Target, an IS200-like transposase from Pseudomonadota (possibly a single domain): MARLPRIVIPGHPHHITQRGNRRSRVFFDEGDYVLYVDLLSEAALKFGTEIWSYCLMPNHVHLIAVPSDKNGLRETFADAAILAISMHT

Starting antibody Fv: VH: QVQLVESGGGLVQPGRSLRLSCAASGFTIEDAIMHWVRQVPGKGLEWVSGIINIRGRTVYADFVKGRFTIARDNAKNSLFLQMNSLRAEDTALYYCAKASFDLSTVHLYMDVWGQGTTVTVSS VL: AIQMTQSPSSLSASVGDRVTITCRTSQTIGSFLNWYQQKPGKAPKLLIYDASTLQSGVPSRFSGSGYGTDFTLTISSLQPEDFATYFCQQYNIRQRAFGQGTKVEIK

Predicted structure:
Amino acid sequence: MARLPRIVIPGHPHHITQRGNRRSRVFFDEGDYVLYVDLLSEAALKFGTEIWSYCLMPNHVHLIAVPSDKNGLRETFADAAILAISMHT
Amino acid sequence: QVQLVESGGGLVQPGRSLRLSCAASGFTIEDAIMHWVRQVPGKGLEWVSGIINIRGRTVYADFVKGRFTIARDNAKNSLFLQMNSLRAEDTALYYCAKASFDLSTVHLYMDVWGQGTTVTVSS
Amino acid sequence: AIQMTQSPSSLSASVGDRVTITCRTSQTIGSFLNWYQQKPGKAPKLLIYDASTLQSGVPSRFSGSGYGTDFTLTISSLQPEDFATYFCQQYNIRQRAFGQGTKVEIK
């Protein structure tokens, strides 16, 4: 689940974190990281969000993201969160 | 030695099908991030498809529109591309490529390519 | 889809010349850009990844720079073996889009 900042300022960078479920890894092989980046970048394009950096770890991620409107982070990470959960199944 | 060898190209009429193969040596294809990339003679490169993790997750370029299927045969250590409903614009040299991913920098690049196999779609 | 535009489409230069090729993207891709070299009849070869990092075995006359939407490949002193087509490629967006290429011809 993504931890979004309470205050969102369009056009400015924001720190985002996502974690796997308790005791679950999110990423099991090198390709899982590639899949995550692919899915997130697609959602980001759809909702006008720029992803400036990725820091990926087996059980969580840290991101710097720049939304184009007040709802952009929520919309982007809601779509990507669904896709990240599906990588587990 | 890491090596990729494509085969299966040829001349085919529009609307017909063709199956491309790519034999891998020097690494295990099941563990690899693999792509098909095509090149129209005298023009640029165009990414077609990828199979990107051990569970076989596939991704496709938008122009594919369900016509192509990427798959691997782990027993033969081979990648293939099933191309259906071929069109004249699918005429190209088709490359098989292995990508490497650097987790610490989050960088993906295609560092091993085959020689390519030519597909010509013409009446 | 992200547009990748290289400039120029082709150029002729002499051995020893400094050559500059640009790649412009329609959206920011950070530093997530690769450069490939393709010689006639050969598969592409990776030169640079992460906008500016040389791949192992690539001569130091090649350099890359840029961030966001504007990227440059520079060959500081063109050699006869550098006759090739050069492609930029982005990987920050699901589609691994390539530029249309820049053909470098040696006079």
């Amino acid at each position: 689940m993504a931890r979004l900042p309470r205050i969102v300022i369009p056009g400015h960078p924001h720190h985002i974190t996502q974690r796997g479920n308790r005791r679950s890894r999110v990423f099991f092989d090198e390709g899982d990281y590639v899949l995550y980046v692919d899915l997130l970048s697609e959602a980001a394009l759809k909702f006008g969000t720029e992803i400036w950096s990725y820091c990926l770890m087996p059980n969580h991620v840290h991101l710097i993201a720049v939304p184009s409107d007040k709802n952009g982070l929520r919309e982007t990470f809601a779509d990507a969160a669904i896709l990240a959960i599906s990588m587990h199944t | 030695q890491v090596q990729l060898v494509e085969s299966g190209g040829g001349l085919v009429q529009p609307g017909r099908s063709l199956r491309l193969s790519c034999a891998a040596s020097g690494f295990t294809i099941e563990d690899a991030i693999m792509h098909w990339v095509r090149q129209v003679p005298g023009k640029g490169l165009e990414w077609v498809s990828g199979i990107i993790n051990i569970r076989g997750r596939t991704v496709y370029a938008d122009f594919v529109k369900g016509r192509f299927t990427i798959a691997r045969d782990n027993a033969k250590n081979s990648l293939f591309l099933q191309m259906n409903s071929l069109r004249a614009e699918d005429t190209a040299l088709y490359y098989c490529a292995k990508a490497s991913f650097d987790l610490s920098t989050v960088h993906l690049y295609m560092d091993v390519w085959g020689q390519g196999t030519t597909v010509t779609v013409s009446s | 889809a992200i547009q990748m535009t290289q400039s120029p489409s082709s150029l002729s230069a002499s051995v020893g010349d400094r050559v500059t090729i640009t790649c412009r993207t329609s959206q920011t891709i950070g530093s997530f850009l690769n450069w490939y070299q393709q010689k006639p009849g050969k598969a592409p070869k990776l030169l640079i990844y992460d906008a500016s990092t040389l791949q192992s075995g690539v001569p130091s006359r090649f350099s890359g720079s840029g961030y966001g939407t504007d990227f440059t490949l520079t060959i500081s002193s063109l050699q006869p073996e550098d006759f090739a087509t050069y492609f930029c490629q982005q990987y920050n967006i699901r589609q691994r889009a390539f530029g249309q290429g820049t053909k470098v011809e040696i006079k």

The site runs along a target helix from E30 to L45 and takes in the loop residue D29, the strand residues Y54 and L56, and the stretch from S86 to T89. Binder residues carry H: (heavy chain) or L: (light chain), and target residues have no prefix. Numbering is sequential along each chain rather than by an antibody scheme. However plausible, all structures and binding effects described here are computed, not measured.

The first swap, H:F101→N, replaces a CDR-H3 ring that rests against E30, Y33 and V34. In simulations of the complex, this variant is predicted to bind far less favorably than the starting design, which remains the running best. It cannot be placed reliably on the target, which suggests that a small amide is no substitute for a broad nonpolar face here.

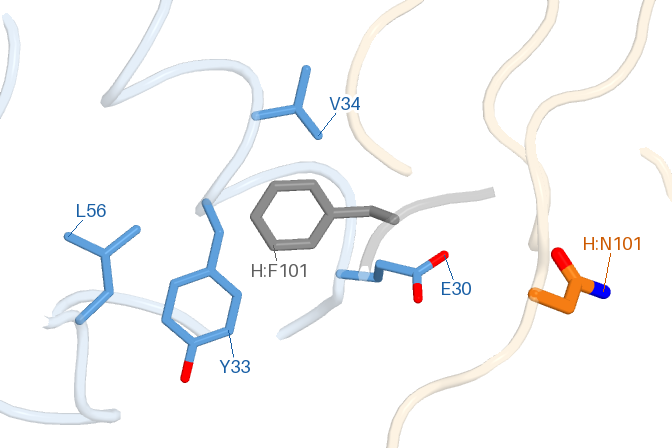
H:F101→N, overlaid on the earlier pose near E30, Y33, V34 and L56, with the old side chain gray, the new one orange and target residues blue. Throughout, dashed lines are the polar contacts of just the one model drawn; some don't hold up in repeat predictions, and the text doesn't count them.

Also in CDR-H3, H:L103→N changes a leucine lying against Y33 and L56. Adding this swap is predicted to weaken binding, and it is dropped. The asparagine still meets Y33 but trades nonpolar contact with L56 for a hydrogen bond to its backbone, apparently a poor exchange on a hydrophobic patch.

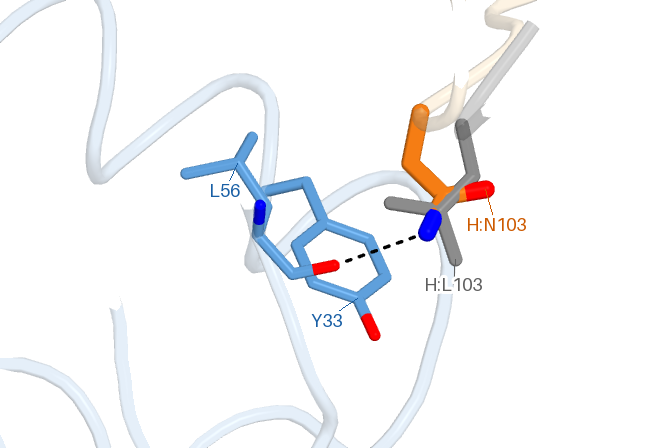
H:L103→N with Y33 and L56.

H:I33→W enlarges a CDR-H1 side chain that touches E30 and G31. With it in the sequence, predicted affinity is much lower, and the running best stands. No dependable binding arrangement emerges. Glycine lets a partner approach the helix closely, so there may be little room for an indole.

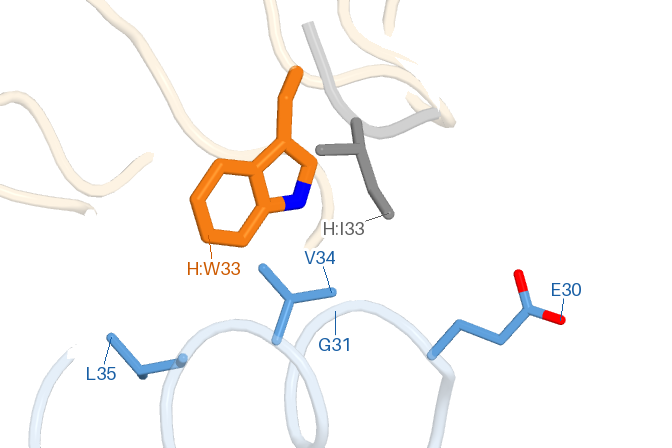
H:I33→W with E30, G31, V34 and L35.

H:I33→L and H:F101→T together alter the isoleucine over E30 and G31 and the ring over E30, Y33 and V34. The modelled variant binds far less favorably and is discarded. Its position on the target is uncertain. Losing the ring could suffice to explain this, so the leucine cannot be judged separately.

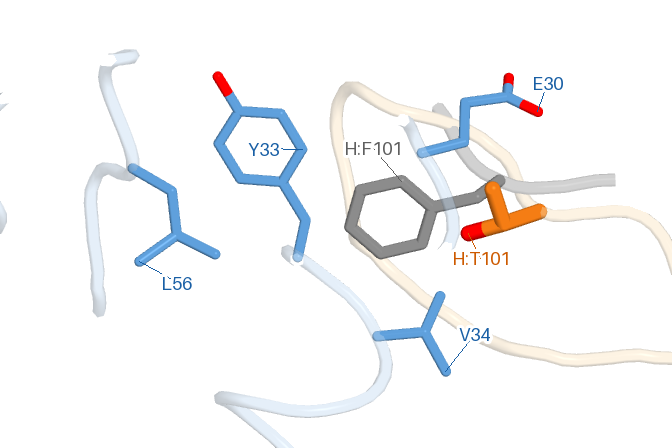
H:F101→T with E30, Y33, V34 and L56.

In CDR-H2, H:I54→G removes a side chain that touches D29, from a residue whose backbone also hydrogen-bonds to D29. The swap is expected to tighten binding, and this variant becomes the running best. The backbone bond survives. Glycine may let the loop settle more easily while sparing the carboxylate a greasy neighbor.

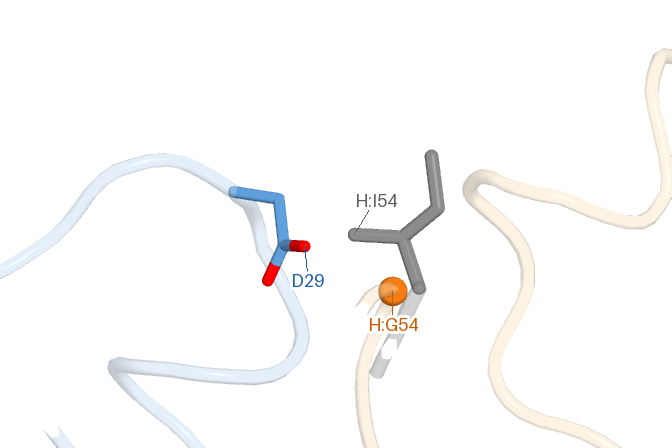
H:I54→G with D29.

H:R55→H and L:R94→L replace arginines that form salt bridges with D32 and E42, respectively; the latter, in CDR-L3, also touches D38. With both swaps, computed affinity is much lower, and neither is kept. The histidine hydrogen-bonds to D32 and meets L35 and M87, while the leucine only grazes D38 and E42. The binder shifts, and H:N53 loses hold of G31 and D32. Removing positive charge from an acidic surface is the likely cost.

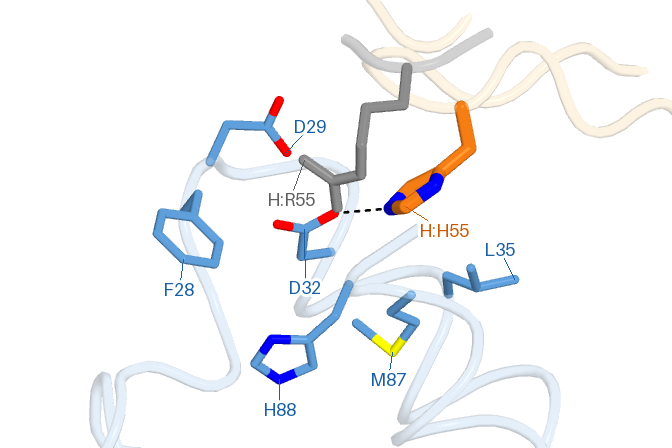
H:R55→H with nearby target residues, including D32, L35 and M87.

L:N92→S shortens a CDR-L3 residue hydrogen-bonded to S41, and L:R94→E reverses the charge paired with E42. The variant is predicted to bind less favorably than the running best and is set aside. The serine keeps a backbone-mediated bond with S41, but the glutamate sits close to E42. Repulsion is the likelier culprit, although the swaps are not separated.

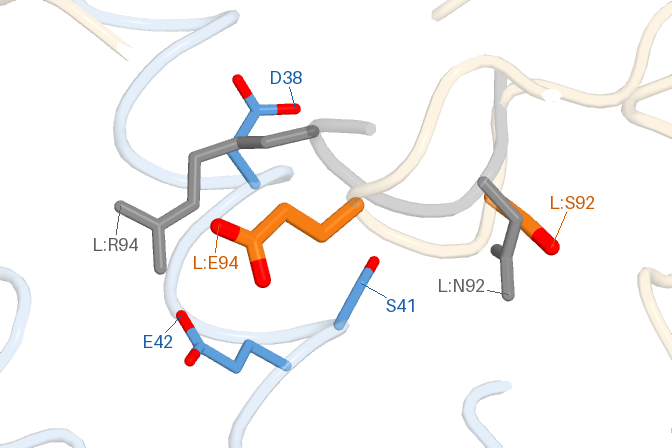
L:R94→E and L:N92→S with D38, S41 and E42, the old binder overlaid on the new pose.

L:F32→W expands a CDR-L1 ring that contacts V37 and Y54. This should weaken binding, according to the prediction, so phenylalanine stays. Tryptophan reaches the same partners, but L:N92 loses its bond to S41 and L:I93 leaves E42. The extra bulk may displace CDR-L3, a cost that new bonds from H:R55 and H:R57 to T89 do not appear to repay.

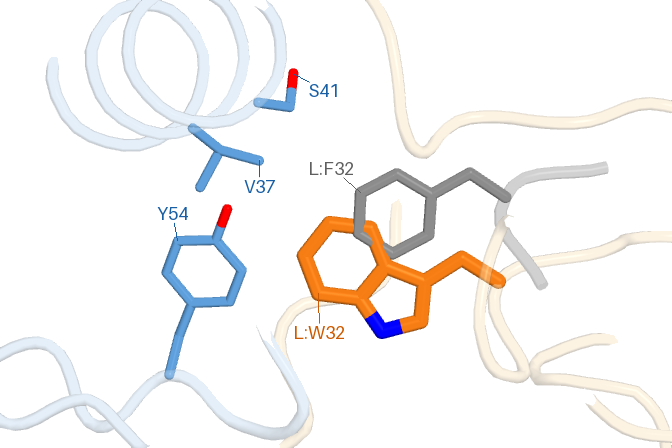
L:F32→W with V37, S41 and Y54.

H:I52→L reshapes a CDR-H2 side chain covering G31, V34 and L35, while L:R94→N removes the arginine spanning D38 and E42. Once both are in place, predicted affinity is lower, and the pair is dropped. Leucine misses G31, asparagine reaches only D38, and H:N53 exchanges its D32 bond for bonds to D29 and the G31 backbone. Either the looser fit at G31 or the lost salt bridge could be responsible.

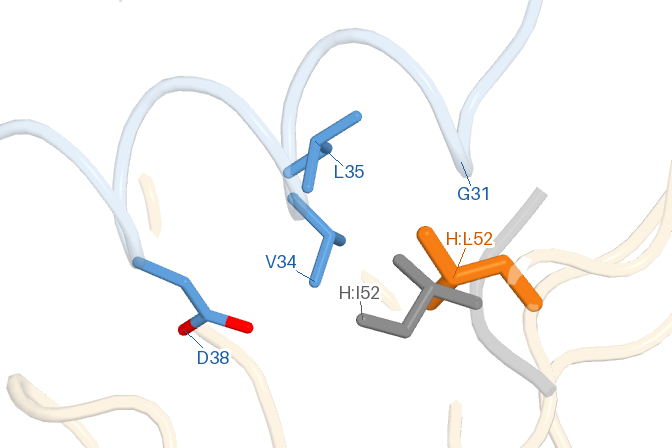
H:I52→L with G31, V34, L35 and D38.

H:D31→S changes a CDR-H1 carboxylate close to D29, and L:N92→F changes the amide bonded to S41. The modelled variant binds more favorably and becomes the running best. Serine brushes D29 without a like charge, phenylalanine lies along V34, V37 and D38, and L:Y67 gains a hydrogen bond to E50. Relieved repulsion and added nonpolar burial are both plausible contributors, in unknown proportions.

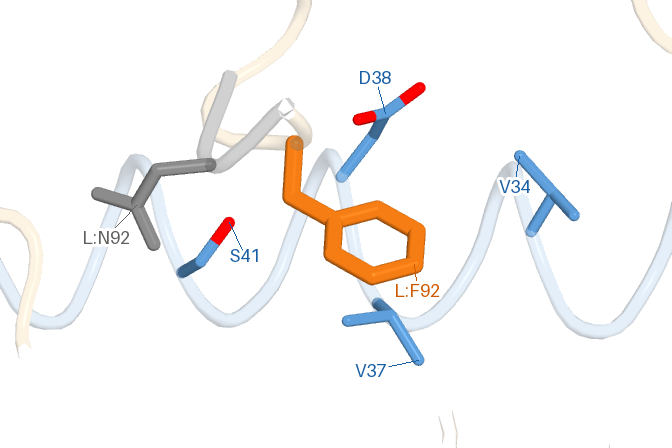
L:N92→F with V34, V37, D38 and S41.

H:R57→H alters a CDR-H2 arginine resting on L35, and H:L103→V shortens the leucine on Y33 and L56. Adding the pair is predicted to tighten binding, and both are carried forward in the new running best. The partners are unchanged, so contacts alone do not explain the gain. Unlike the earlier asparagine, valine preserves the hydrophobic character facing L56, and H:R57 has no salt bridge to lose.

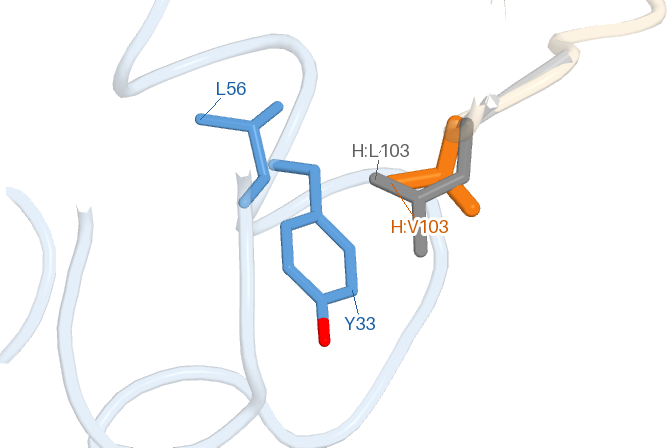
H:L103→V with Y33 and L56.

H:R55→F replaces the arginine that pairs with D32 and now also hydrogen-bonds to the S86 and M87 backbones; H:F101→I replaces the ring on Y33 and V34. With these swaps, expected affinity is much lower, and the running best stands. The new phenylalanine meets only H88 and the isoleucine only E30, while H:V103 loses Y33 and L56. H:V106 moves onto Y33 and V34, but seemingly cannot compensate for the lost polar network and aromatic contact.

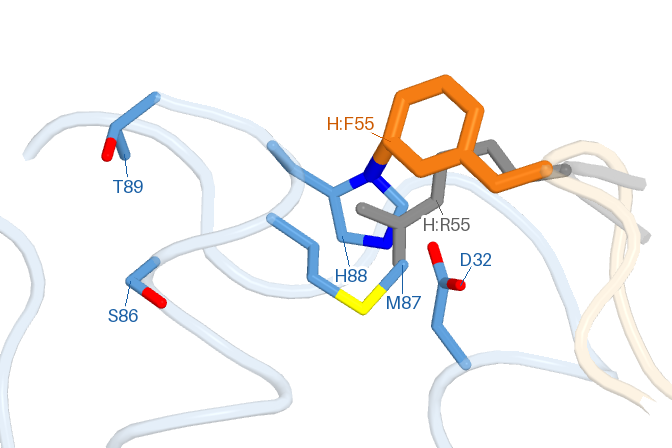
H:R55→F with D32, S86, M87, H88 and T89.

H:I52→Y and H:V106→M enlarge the isoleucine over G31, V34 and L35 and a CDR-H3 valine against V37 and Y54. The variant is computed to bind about as favorably as the running best, which is retained. Tyrosine gives up G31 but hydrogen-bonds to D38, and methionine extends to L56. Meanwhile H:S31 and H:G54 lose D29, so gains and losses may cancel.

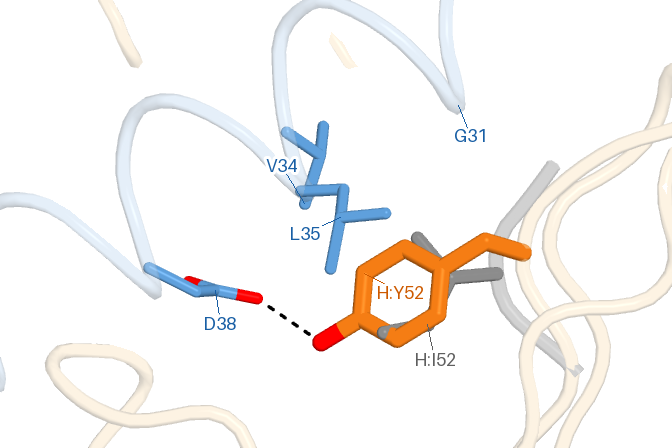
H:I52→Y with G31, V34, L35 and D38.

H:F101→D puts a carboxylate in place of the ring on Y33 and V34. This swap is expected to weaken binding greatly and is not adopted. As with asparagine, the model finds no trustworthy placement. Aspartate probably forfeits the hydrophobic contact while also bringing negative charge near E30.

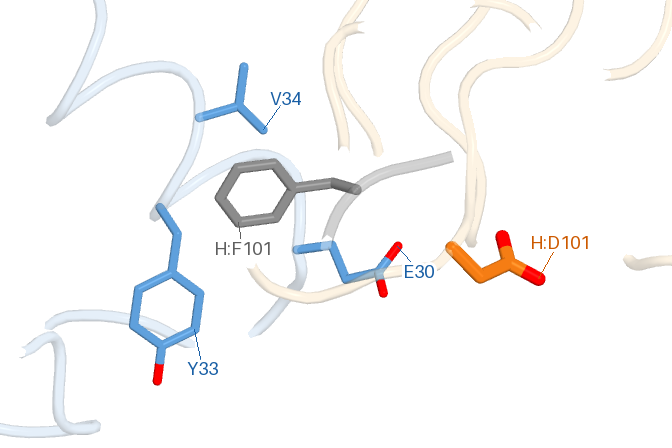
H:F101→D, overlaid on the earlier pose near E30, Y33 and V34.

H:N53→H changes a CDR-H2 amide that touches G31 and hydrogen-bonds to D32. With histidine there, predicted affinity is essentially unchanged, and the running best stays. The G31 contact persists, but the D32 bond disappears, as does the bond from H:G54 to D29. These bonds therefore seem dispensable in this setting, perhaps because H:R55 still engages D32.

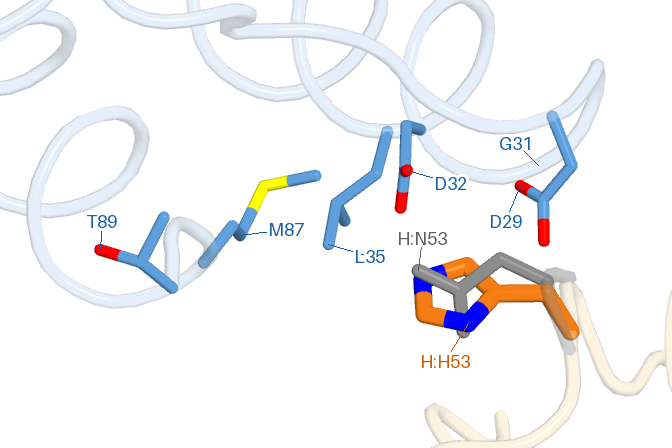
H:N53→H with nearby target residues, including D29, G31 and D32.

H:F101→Y adds a hydroxyl to the ring on Y33 and V34, and L:R94→H replaces the arginine that runs past D38 and L39 to pair with E42. The modelled variant binds far less favorably and is discarded. The binder shifts: tyrosine touches only E30, histidine moves to S41 and L45, and H:R55 releases M87. Both positions lose their former partners, and either loss could account for the result.

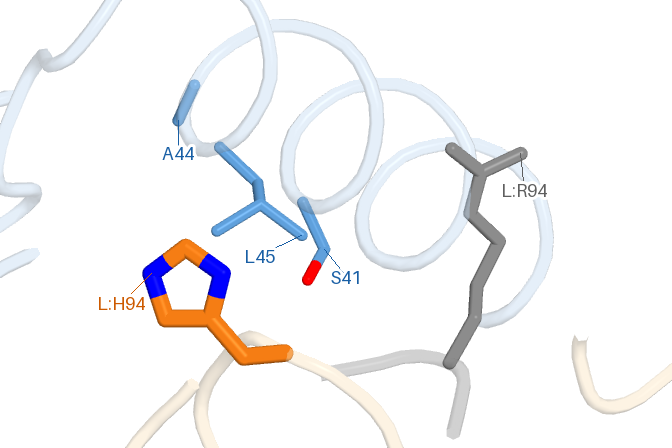
L:R94→H with S41, A44 and L45, the old binder overlaid on the new pose.

H:N53→I replaces the amide at G31 and D32, and H:V106→A trims the valine on V37 and Y54. Adding these swaps is predicted to weaken binding, and neither is kept. Isoleucine finds no lasting partner, alanine retains only Y54, and H:G54 loses D29. Since histidine at H:53 is tolerated without the D32 and D29 bonds, the lost contacts with G31 and V37 are the likelier causes.

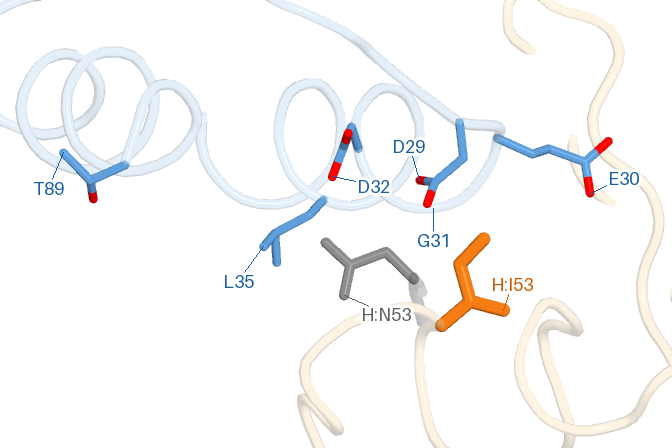
H:N53→I with nearby target residues, including D29, G31 and D32.

The best design overall carries H:D31→S, H:I54→G, H:R57→H, H:L103→V and L:N92→F. It is predicted to bind far more favorably than the start, with a confidently modelled interface.

Final sequence: VH: QVQLVESGGGLVQPGRSLRLSCAASGFTIESAIMHWVRQVPGKGLEWVSGIINGRGHTVYADFVKGRFTIARDNAKNSLFLQMNSLRAEDTALYYCAKASFDVSTVHLYMDVWGQGTTVTVSS VL: AIQMTQSPSSLSASVGDRVTITCRTSQTIGSFLNWYQQKPGKAPKLLIYDASTLQSGVPSRFSGSGYGTDFTLTISSLQPEDFATYFCQQYFIRQRAFGQGTKVEIK

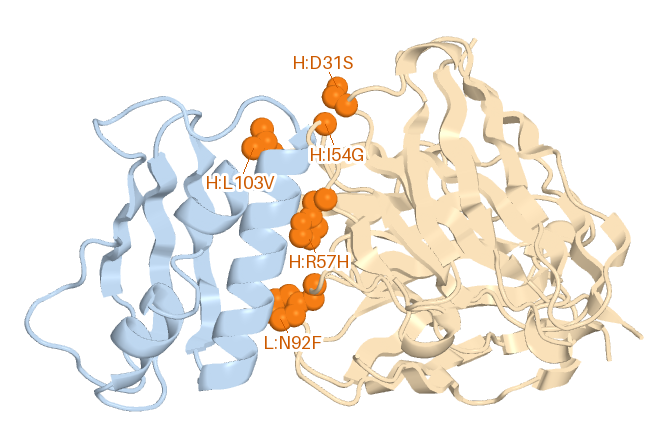
The final complex, with the target pale blue, the binder pale orange and side chains that differ from the start as orange spheres.

The predictions favor a hydrophobic center flanked by positive charge. Phenylalanine at H:101, on Y33 and V34, has the strongest support: every variant lacking it has much weaker predicted binding, although only asparagine and aspartate are tested alone. Around it, the favored residues are isoleucine at H:33 near G31, a compact nonpolar side chain at H:103 on Y33 and L56, and valine at H:106 with phenylalanine at L:32 on V37 and Y54. Phenylalanine also appears to suit L:92, though its placement varies and it lies against S41 and L45 in the final model.

On the acidic flanks, the models favor arginine at H:55 for D32 and at L:94 for E42, with the caveat that each is only ever changed alongside another swap. L:R96 pairs with D38 but is untested. Near D29, small uncharged residues are preferred, namely glycine at H:54 and probably serine at H:31, while H:52, H:53 and H:57 allow some latitude. The predictions argue against carboxylates facing D29, E30 or E42, small polar side chains on the hydrophobic patch, and tryptophan at H:33 or L:32.